Target, a DUF3006 domain-containing protein from Bacillaceae: MKSDKYTIDRFEGNLVVLLLREDESIEKVIPEEQLGSSYREGDILEISFDEYGGVKRADYLKDETETAREKARNLLNKLKDK

Starting design, a 63-residue minibinder: SPAERERRIEFLRERALNILDELGDSIFGAGEGPPKFTAEERAAKRRALRRLLERWNEAEEAQ

Computed backbone of the complex, before any changes:
Amino acid sequence: MKSDKYTIDRFEGNLVVLLLREDESIEKVIPEEQLGSSYREGDILEISFDEYGGVKRADYLKDETETAREKARNLLNKLKDK
Amino acid sequence: SPAERERRIEFLRERALNILDELGDSIFGAGEGPPKFTAEERAAKRRALRRLLERWNEAEEAQ
């Protein structure tokens, strides 16, 4: 069974748009309720899909999400201080 | 040349600050009022900002 890492890019109504972390040109659009929890833009999930394209498992990657947010915050702070 | 590198750094910085201002996520002010952009447009701007920040930082670190 294969899973991949996705970033929540945005919400559009009841749909969520996911970007593959390995290649952000690849989008998946799924109903928000399939994730089973509330998430925010920028959250990183590890997701496996069933053969019908539905979400089989979704795991929140806390450390990876926090690292990405910290990196972005540090760059923004550096930019503003120059 | 050093002068060309400094111009590229400033160009990247100006572009990043413009996008940051458009998103309303700036320490120089926060806008309330009707949304200017769709969710898709805001997401695209967030991604562009991230890429500009990375390029800018690479240019800064090369000094």

The target site has a helical part, where Ala72, Leu75, Leu76 and Leu79 form a hydrophobic strip among lysines and arginines, and a charged region of strands and loops that includes Asp9, Arg10, Glu24 and Glu41. The binder is two helices joined by a loop. Its first helix meets the strip, while its second spans both parts of the site.

All structures and outcomes here come from structure prediction, and binding has not been measured. Each trial mutates the template, the best binder so far, which is initially the starting design.

## Trial 1

With Ile27→Phe + Arg46→Ser + Leu53→Ile + Glu54→Asp, predicted binding is greatly reduced. The variant cannot be placed reliably on the target, so its contacts are unknown. In the template, Arg46 hydrogen-bonds to the backbone of target Asp9 and pairs with target Glu41, while Leu53 rests on the strip's leucines. Serine lacks arginine's reach and charge, a plausible but unisolated cause.

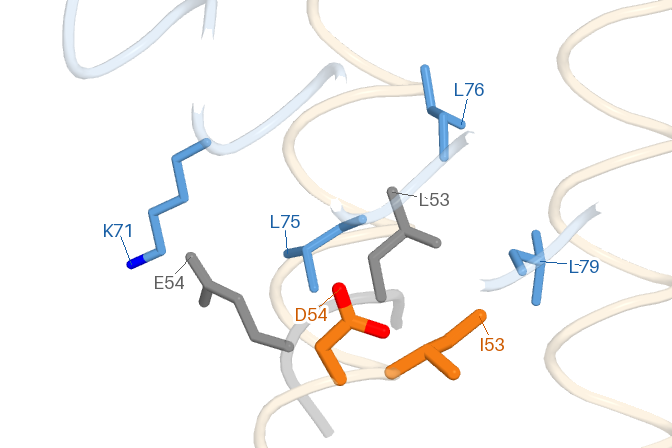
Leu53→Ile + Glu54→Asp laid onto the template's pose, with old side chains gray, new ones orange, and target Lys71, Leu75, Leu76 and Leu79 blue. These views use one predicted model apiece and draw its polar contacts as dashes; the text counts only contacts that most of the models share.

## Trial 2

Arg50→Tyr + Trp56→Tyr + Asn57→Glu reduces predicted binding. On the binder's second helix, position 50 trades a salt bridge with target Glu24 for contact with target Ala72, and position 57 trades a hydrogen bond to target Lys78 for a salt bridge with target Lys71. The smaller ring at 56 keeps target Leu79 but no longer covers Lys78 and Lys82, which may contribute to the loss.

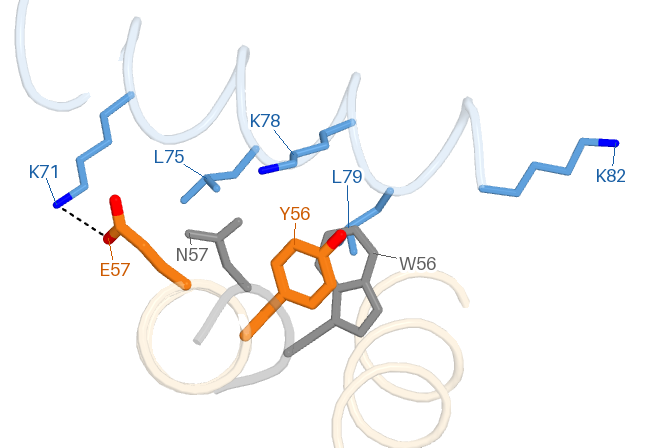
Trp56→Tyr + Asn57→Glu beside target Lys71, Leu75, Lys78, Leu79 and Lys82.

## Trial 3

For Ala30→Glu + Gly33→Lys + Asn57→Glu, predicted binding is reduced. In the binder's loop, Glu30 only grazes target Arg40 and Arg69, and Lys33 finds no lasting partner. Target Lys78 loses both its hydrogen bond from binder position 57 and its salt bridge with binder Glu61. New packing of binder Ile27 and Phe28 against the strip apparently does not compensate.

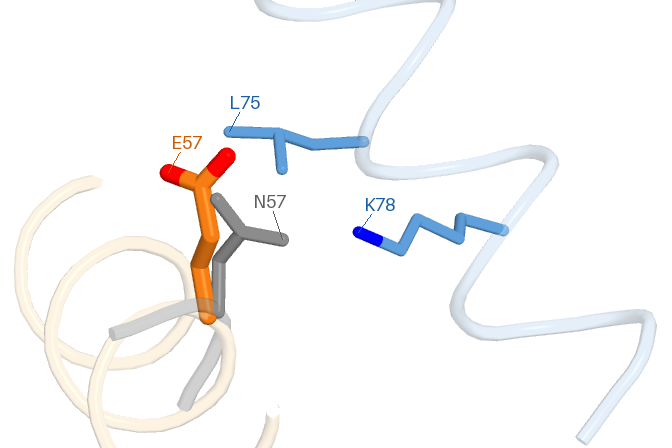
Asn57→Glu with target Leu75 and Lys78.

## Trial 4

Leu20→Tyr + Ala30→Glu + Glu32→Pro + Gly33→Lys improves predicted binding, and this variant becomes the template. On the first helix, Tyr20 keeps the contact with target Leu76 and also reaches target Lys80. The binder's loop now engages: Glu30 forms a salt bridge with target Arg73, and Phe28 settles against target Ala72, Arg73 and Leu76.

Binder Lys33 only brushes target Glu41, and Pro32 has no steady contact, although proline may stiffen the loop. The mutations at 30 and 33 also appear in trial 3, so any benefit from them seems to depend on the accompanying changes.

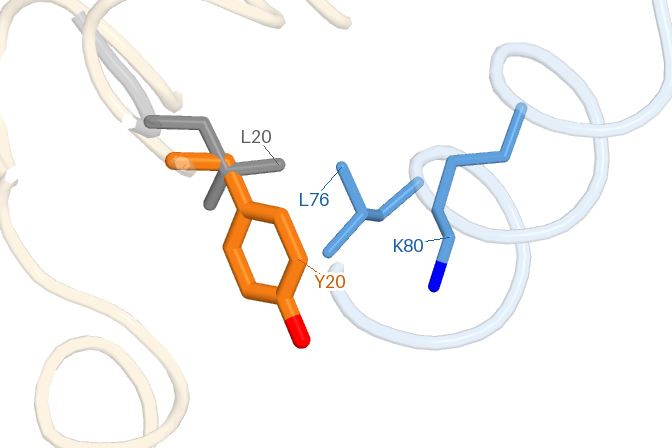
Leu20→Tyr with target Leu76 and Lys80.

## Trial 5

With Arg5→Leu + Lys36→Gln + Ala62→Leu, predicted binding is improved, and all three mutations join the template. They lie in the first helix, loop and second helix, respectively. None holds a target contact before or after, so the contacts do not explain the gain.

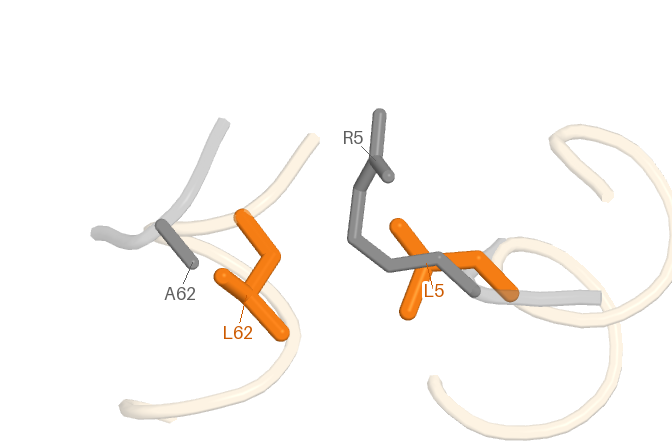
Arg5→Leu + Ala62→Leu, with no target residue near enough to draw.

## Trial 6

Ile27→Val + Arg55→Glu + Asn57→Glu leaves predicted binding essentially unchanged, and the template is kept. Val27 gives up a marginal contact with target Leu76, and position 55 stays off the interface. Glu57 remains against target Leu75 without the hydrogen bond to target Lys78, suggesting that this template can spare that bond.

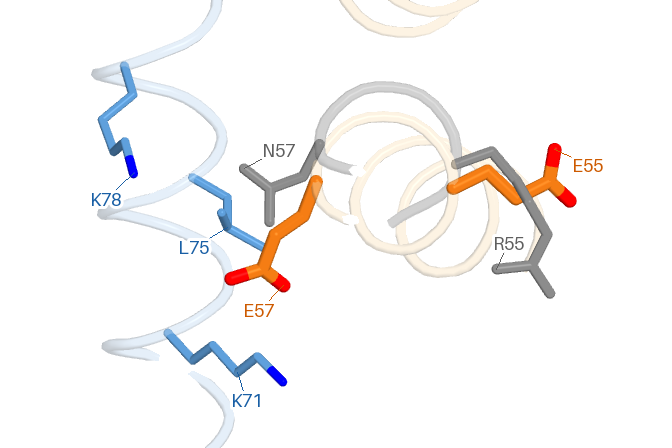
Arg55→Glu + Asn57→Glu with target Lys71, Leu75 and Lys78.

## Trial 7

After Ile27→Val + Pro32→Glu + Lys33→Glu + Asn57→Asp, predicted binding is reduced. Asp57 keeps target Leu75 and makes a salt bridge with target Lys78, and Val27 is tolerated in trial 6. The other loop mutations are therefore likelier causes: Glu33 puts a negative charge near target Glu41, and removing the proline may loosen the loop.

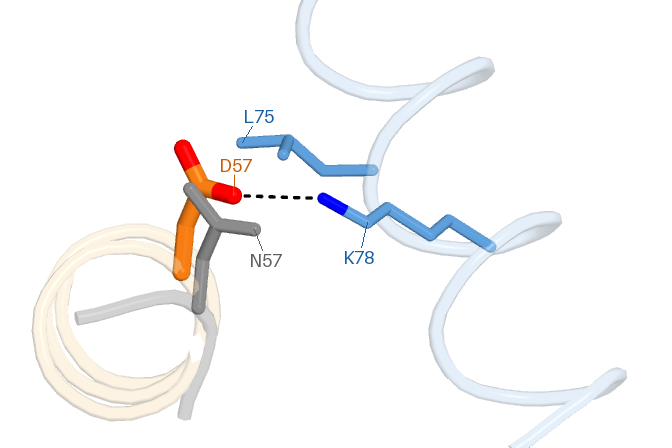
Asn57→Asp beside target Leu75 and Lys78.

## Trial 8

Phe11→Ser + Arg50→Tyr + Asn57→Glu has little effect on predicted binding and is not carried forward. Position 11 is off the interface, Tyr50 exchanges the salt bridge with target Glu24 for packing against target Ala72, and binder Arg46 gains a salt bridge with target Asp9. The mutations at 50 and 57 recur from trial 2, which points to Trp56→Tyr as the liability there, although the templates differ.

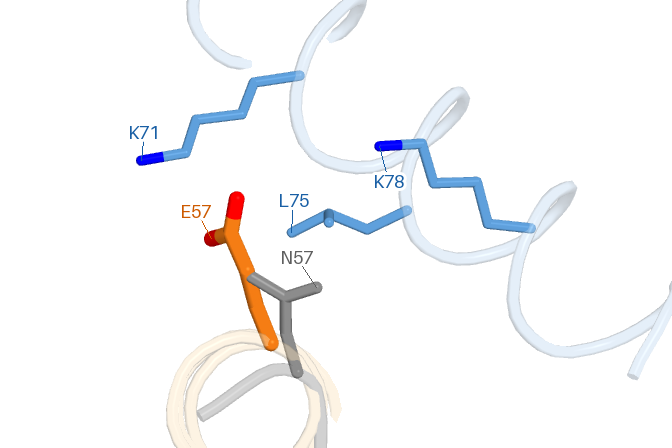
Asn57→Glu with target Lys71, Leu75 and Lys78.

## Trial 9

Leu17→Gln + Lys33→Arg + Ala43→His sharply reduces predicted binding. Polar Gln17 scarcely meets target Leu79, against which leucine packs, and binder Arg13 loses its hydrogen bonds to the backbone of target Leu79 and Lys82. His43 gains a hydrogen bond to target Glu41, while Arg33 has no stable partner. The first helix's loosened hold may outweigh the new bond.

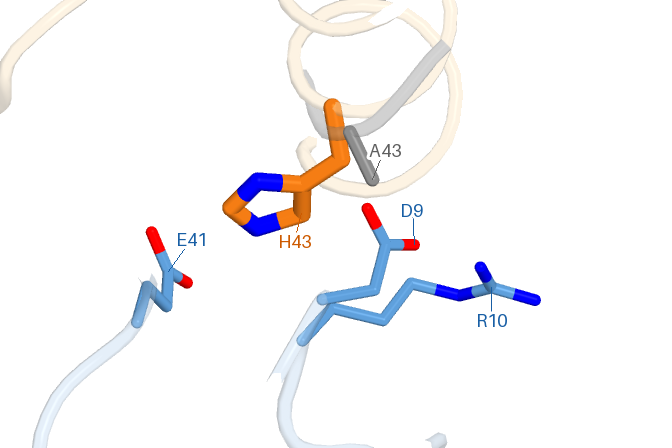
Ala43→His among target Asp9, Arg10 and Glu41.

## Trial 10

With Phe28→Ile + Ala39→His + Leu53→Ile, predicted binding is greatly reduced. Ile28 fails to reach target Ala72, and His39 only skims target Arg10, where alanine sits closely. The backbone hydrogen bond between binder Gly29 and target Arg40 also disappears. Ile53 still meets the strip's leucines, though its branching near the backbone may suit a helix less well.

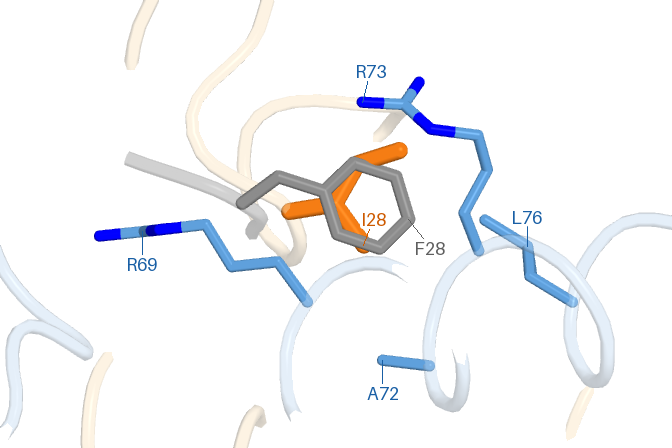
Phe28→Ile with target Arg69, Ala72, Arg73 and Leu76.

## Trial 11

Arg13→Met + Tyr20→Phe + Glu40→Arg + Leu53→Ile markedly reduces predicted binding, and no dependable complex emerges. Judging from the template, Met13 cannot supply arginine's hydrogen bonds to the target backbone, and Arg40 would bring a positive charge beside target Arg10. Ile53 is again present in a large loss, but never alone.

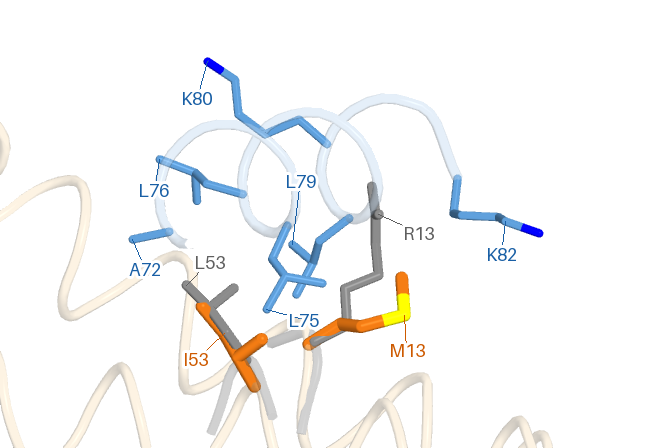
Arg13→Met + Leu53→Ile laid onto the template's pose, near target Leu75, Leu76, Leu79 and Lys82.

## Trial 12

For Glu22→Gln + Glu40→Lys + Ala43→Gly + Arg50→Leu, predicted binding is about the same, so the template stands. Lys40 still lies against target Arg10 and removes a like-charge pairing with target Glu12. Gly43 gives up most of alanine's packing, Leu50 loses the salt bridge with target Glu24, and position 22 remains uninvolved. These effects may be small or may cancel.

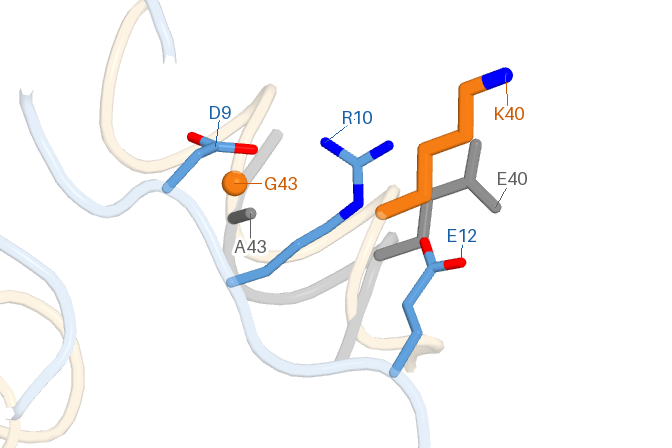
Glu40→Lys + Ala43→Gly beside target Asp9, Arg10 and Glu12.

## Trial 13

Arg15→Glu + Arg50→Tyr + Glu60→Val leaves predicted binding effectively unchanged and is not adopted. Position 15 has no lasting contact. Tyr50 and Val60 replace salt bridges with packing, against target Ala72 and Lys82 respectively, so neither charge pair appears essential.

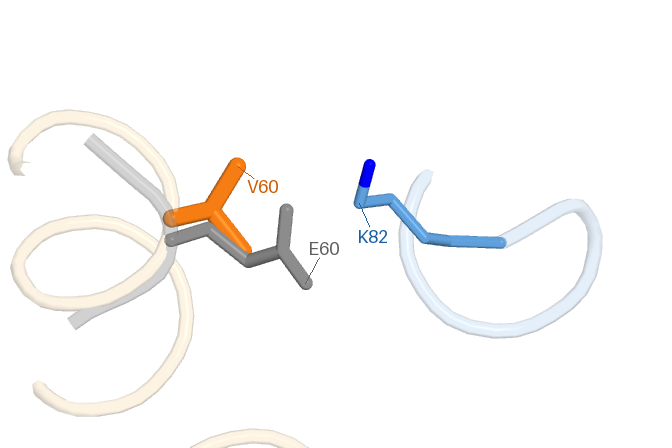
Glu60→Val next to target Lys82.

## Trial 14

With Ala39→Val + Arg46→Asn + Trp56→Tyr + Glu60→Trp, predicted binding is strongly reduced. Val39 stays against target Arg10, but the short, neutral Asn46 loses both target Asp9 and Glu41. Neither Tyr56 nor Trp60 retains target Lys82. The second helix thus sheds contacts in both parts of the site, which may explain the size of the drop.

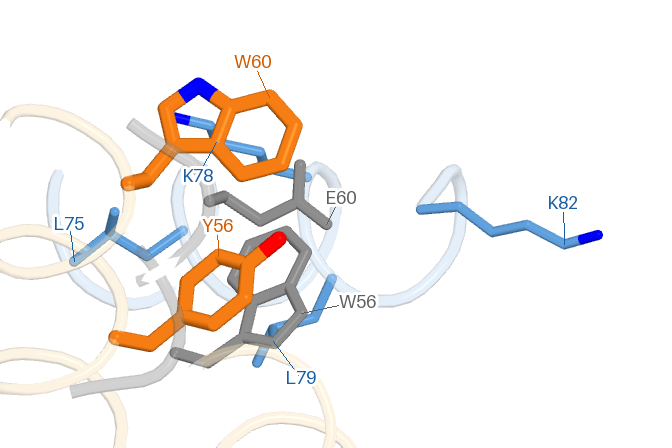
Trp56→Tyr + Glu60→Trp with target Leu75, Lys78, Leu79 and Lys82.

## Trial 15

Arg13→Gln + Leu17→Val + Tyr20→Lys + Arg50→Gln reduces predicted binding. The new first-helix residues all touch target Leu79, but Gln13 lacks arginine's hydrogen bonds to the target backbone, and the binder's loop loses its links to target Arg40 and Arg73. Gln50 releases target Glu24, probably a lesser matter given trials 8, 12 and 13.

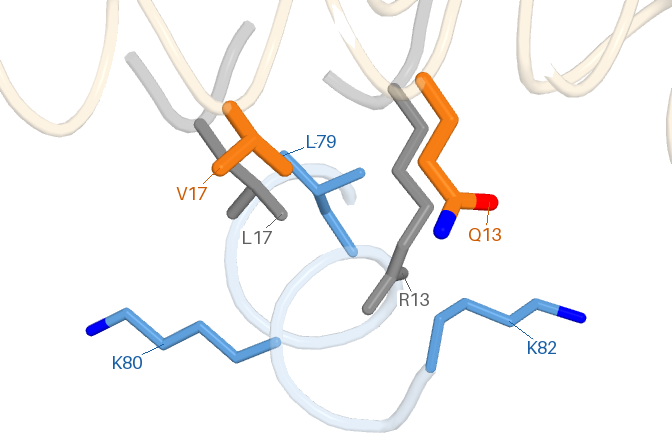
Arg13→Gln + Leu17→Val near target Leu79, Lys80 and Lys82.

## Trial 16

After Arg13→Asn + Phe28→Met + Ala39→Trp + Arg46→Trp, predicted binding is greatly reduced. Asn13 makes only glancing contact with target Leu79 and Lys82, Met28 loses target Arg73, and Trp39 merely grazes target Arg10. Trp46 leaves target Asp9 and Glu41 for Ala72. Added hydrophobic bulk seems a poor substitute for the polar bonds of the two arginines.

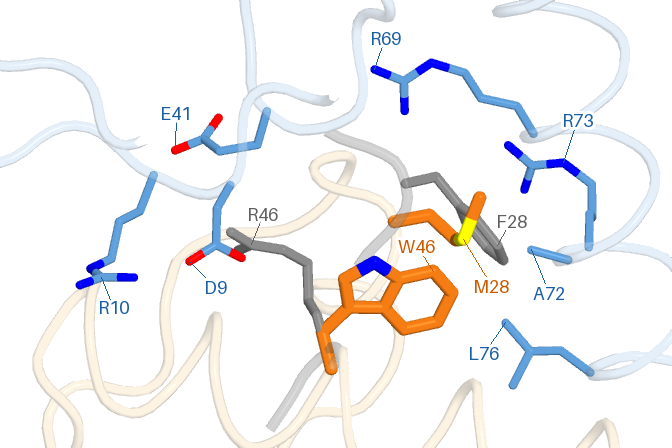
Phe28→Met + Arg46→Trp with target Asp9, Glu41, Ala72, Arg73 and Leu76.

## Trial 17

For Tyr20→Leu + Glu30→Asp + Asn57→Ala, predicted binding is reduced. Leu20 still covers target Leu76, but Asp30, one methylene shorter than glutamate, loses the salt bridge with target Arg73. Ala57 cannot hydrogen-bond to target Lys78 and hardly reaches target Leu75. Either shortening could contribute.

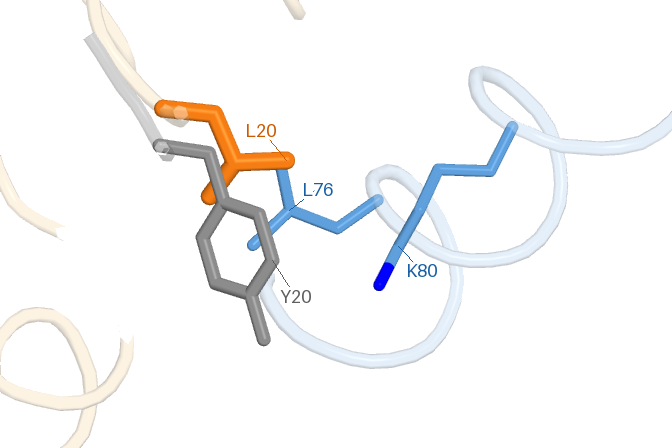
Tyr20→Leu beside target Leu76 and Lys80.

## Trial 18

Arg46→Met + Arg50→Glu + Leu53→Trp severely reduces predicted binding. The binder's placement is uncertain, so any explanation rests on the template. Met46 removes the charge that pairs with target Glu41, Glu50 would face the like charge of target Glu24, and Trp53 may be too bulky for its place on the strip.

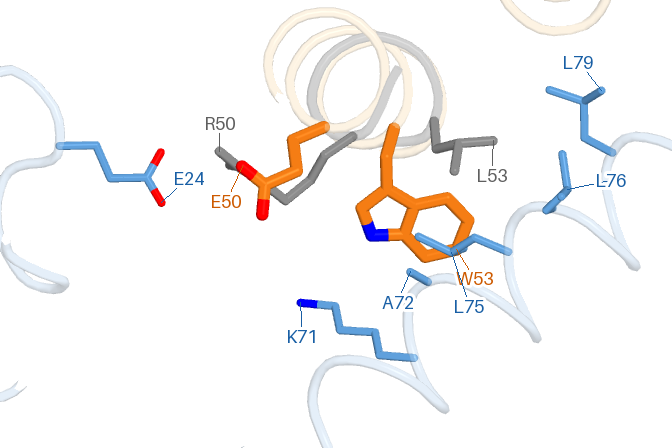
Arg50→Glu + Leu53→Trp laid onto the template's pose, with target Glu24, Leu75, Leu76 and Leu79.

## The resulting design

The best design by predicted binding is the template from trial 5, which carries Arg5→Leu + Leu20→Tyr + Ala30→Glu + Glu32→Pro + Gly33→Lys + Lys36→Gln + Ala62→Leu and has a confidently modelled interface.

Final sequence: SPAELERRIEFLRERALNIYDELGDSIFGEGPKPPQFTAEERAAKRRALRRLLERWNEAEELQ

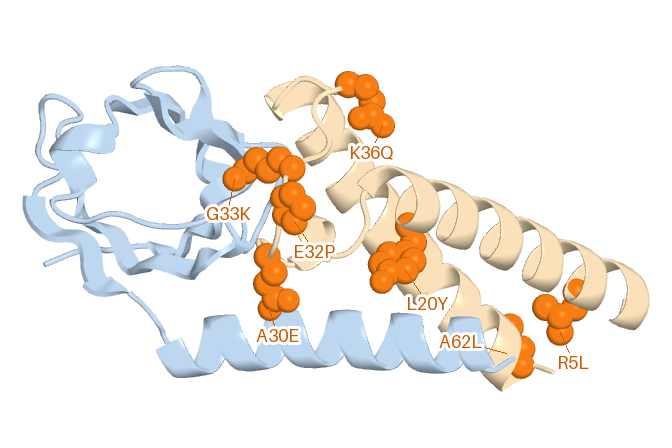
The final complex, with the target pale blue, the binder pale orange and the side chains that differ from the start as orange spheres.

The predictions favor a binder that covers the target's hydrophobic strip with leucines at 17 and 53 and aromatic side chains at 20, 28 and 56. They also favor long, charged anchors: binder Arg13 for the backbone of target Leu79 and Lys82, binder Arg46 for target Asp9 and Glu41, and binder Glu30 for target Arg73, on a loop perhaps steadied by Pro32. Because every trial combines mutations, these individual roles are inferences.

Binder positions 40, 50 and 60 accept quite different side chains, and 57 tolerates glutamate in the final template. The changes to avoid are replacing Arg46 or Leu53, which always accompanies a large predicted loss, and giving up Arg13. The predictions also disfavor variants with a polar residue at 17, smaller side chains at 28, 30 or 56, or an acid at 33 near target Glu41.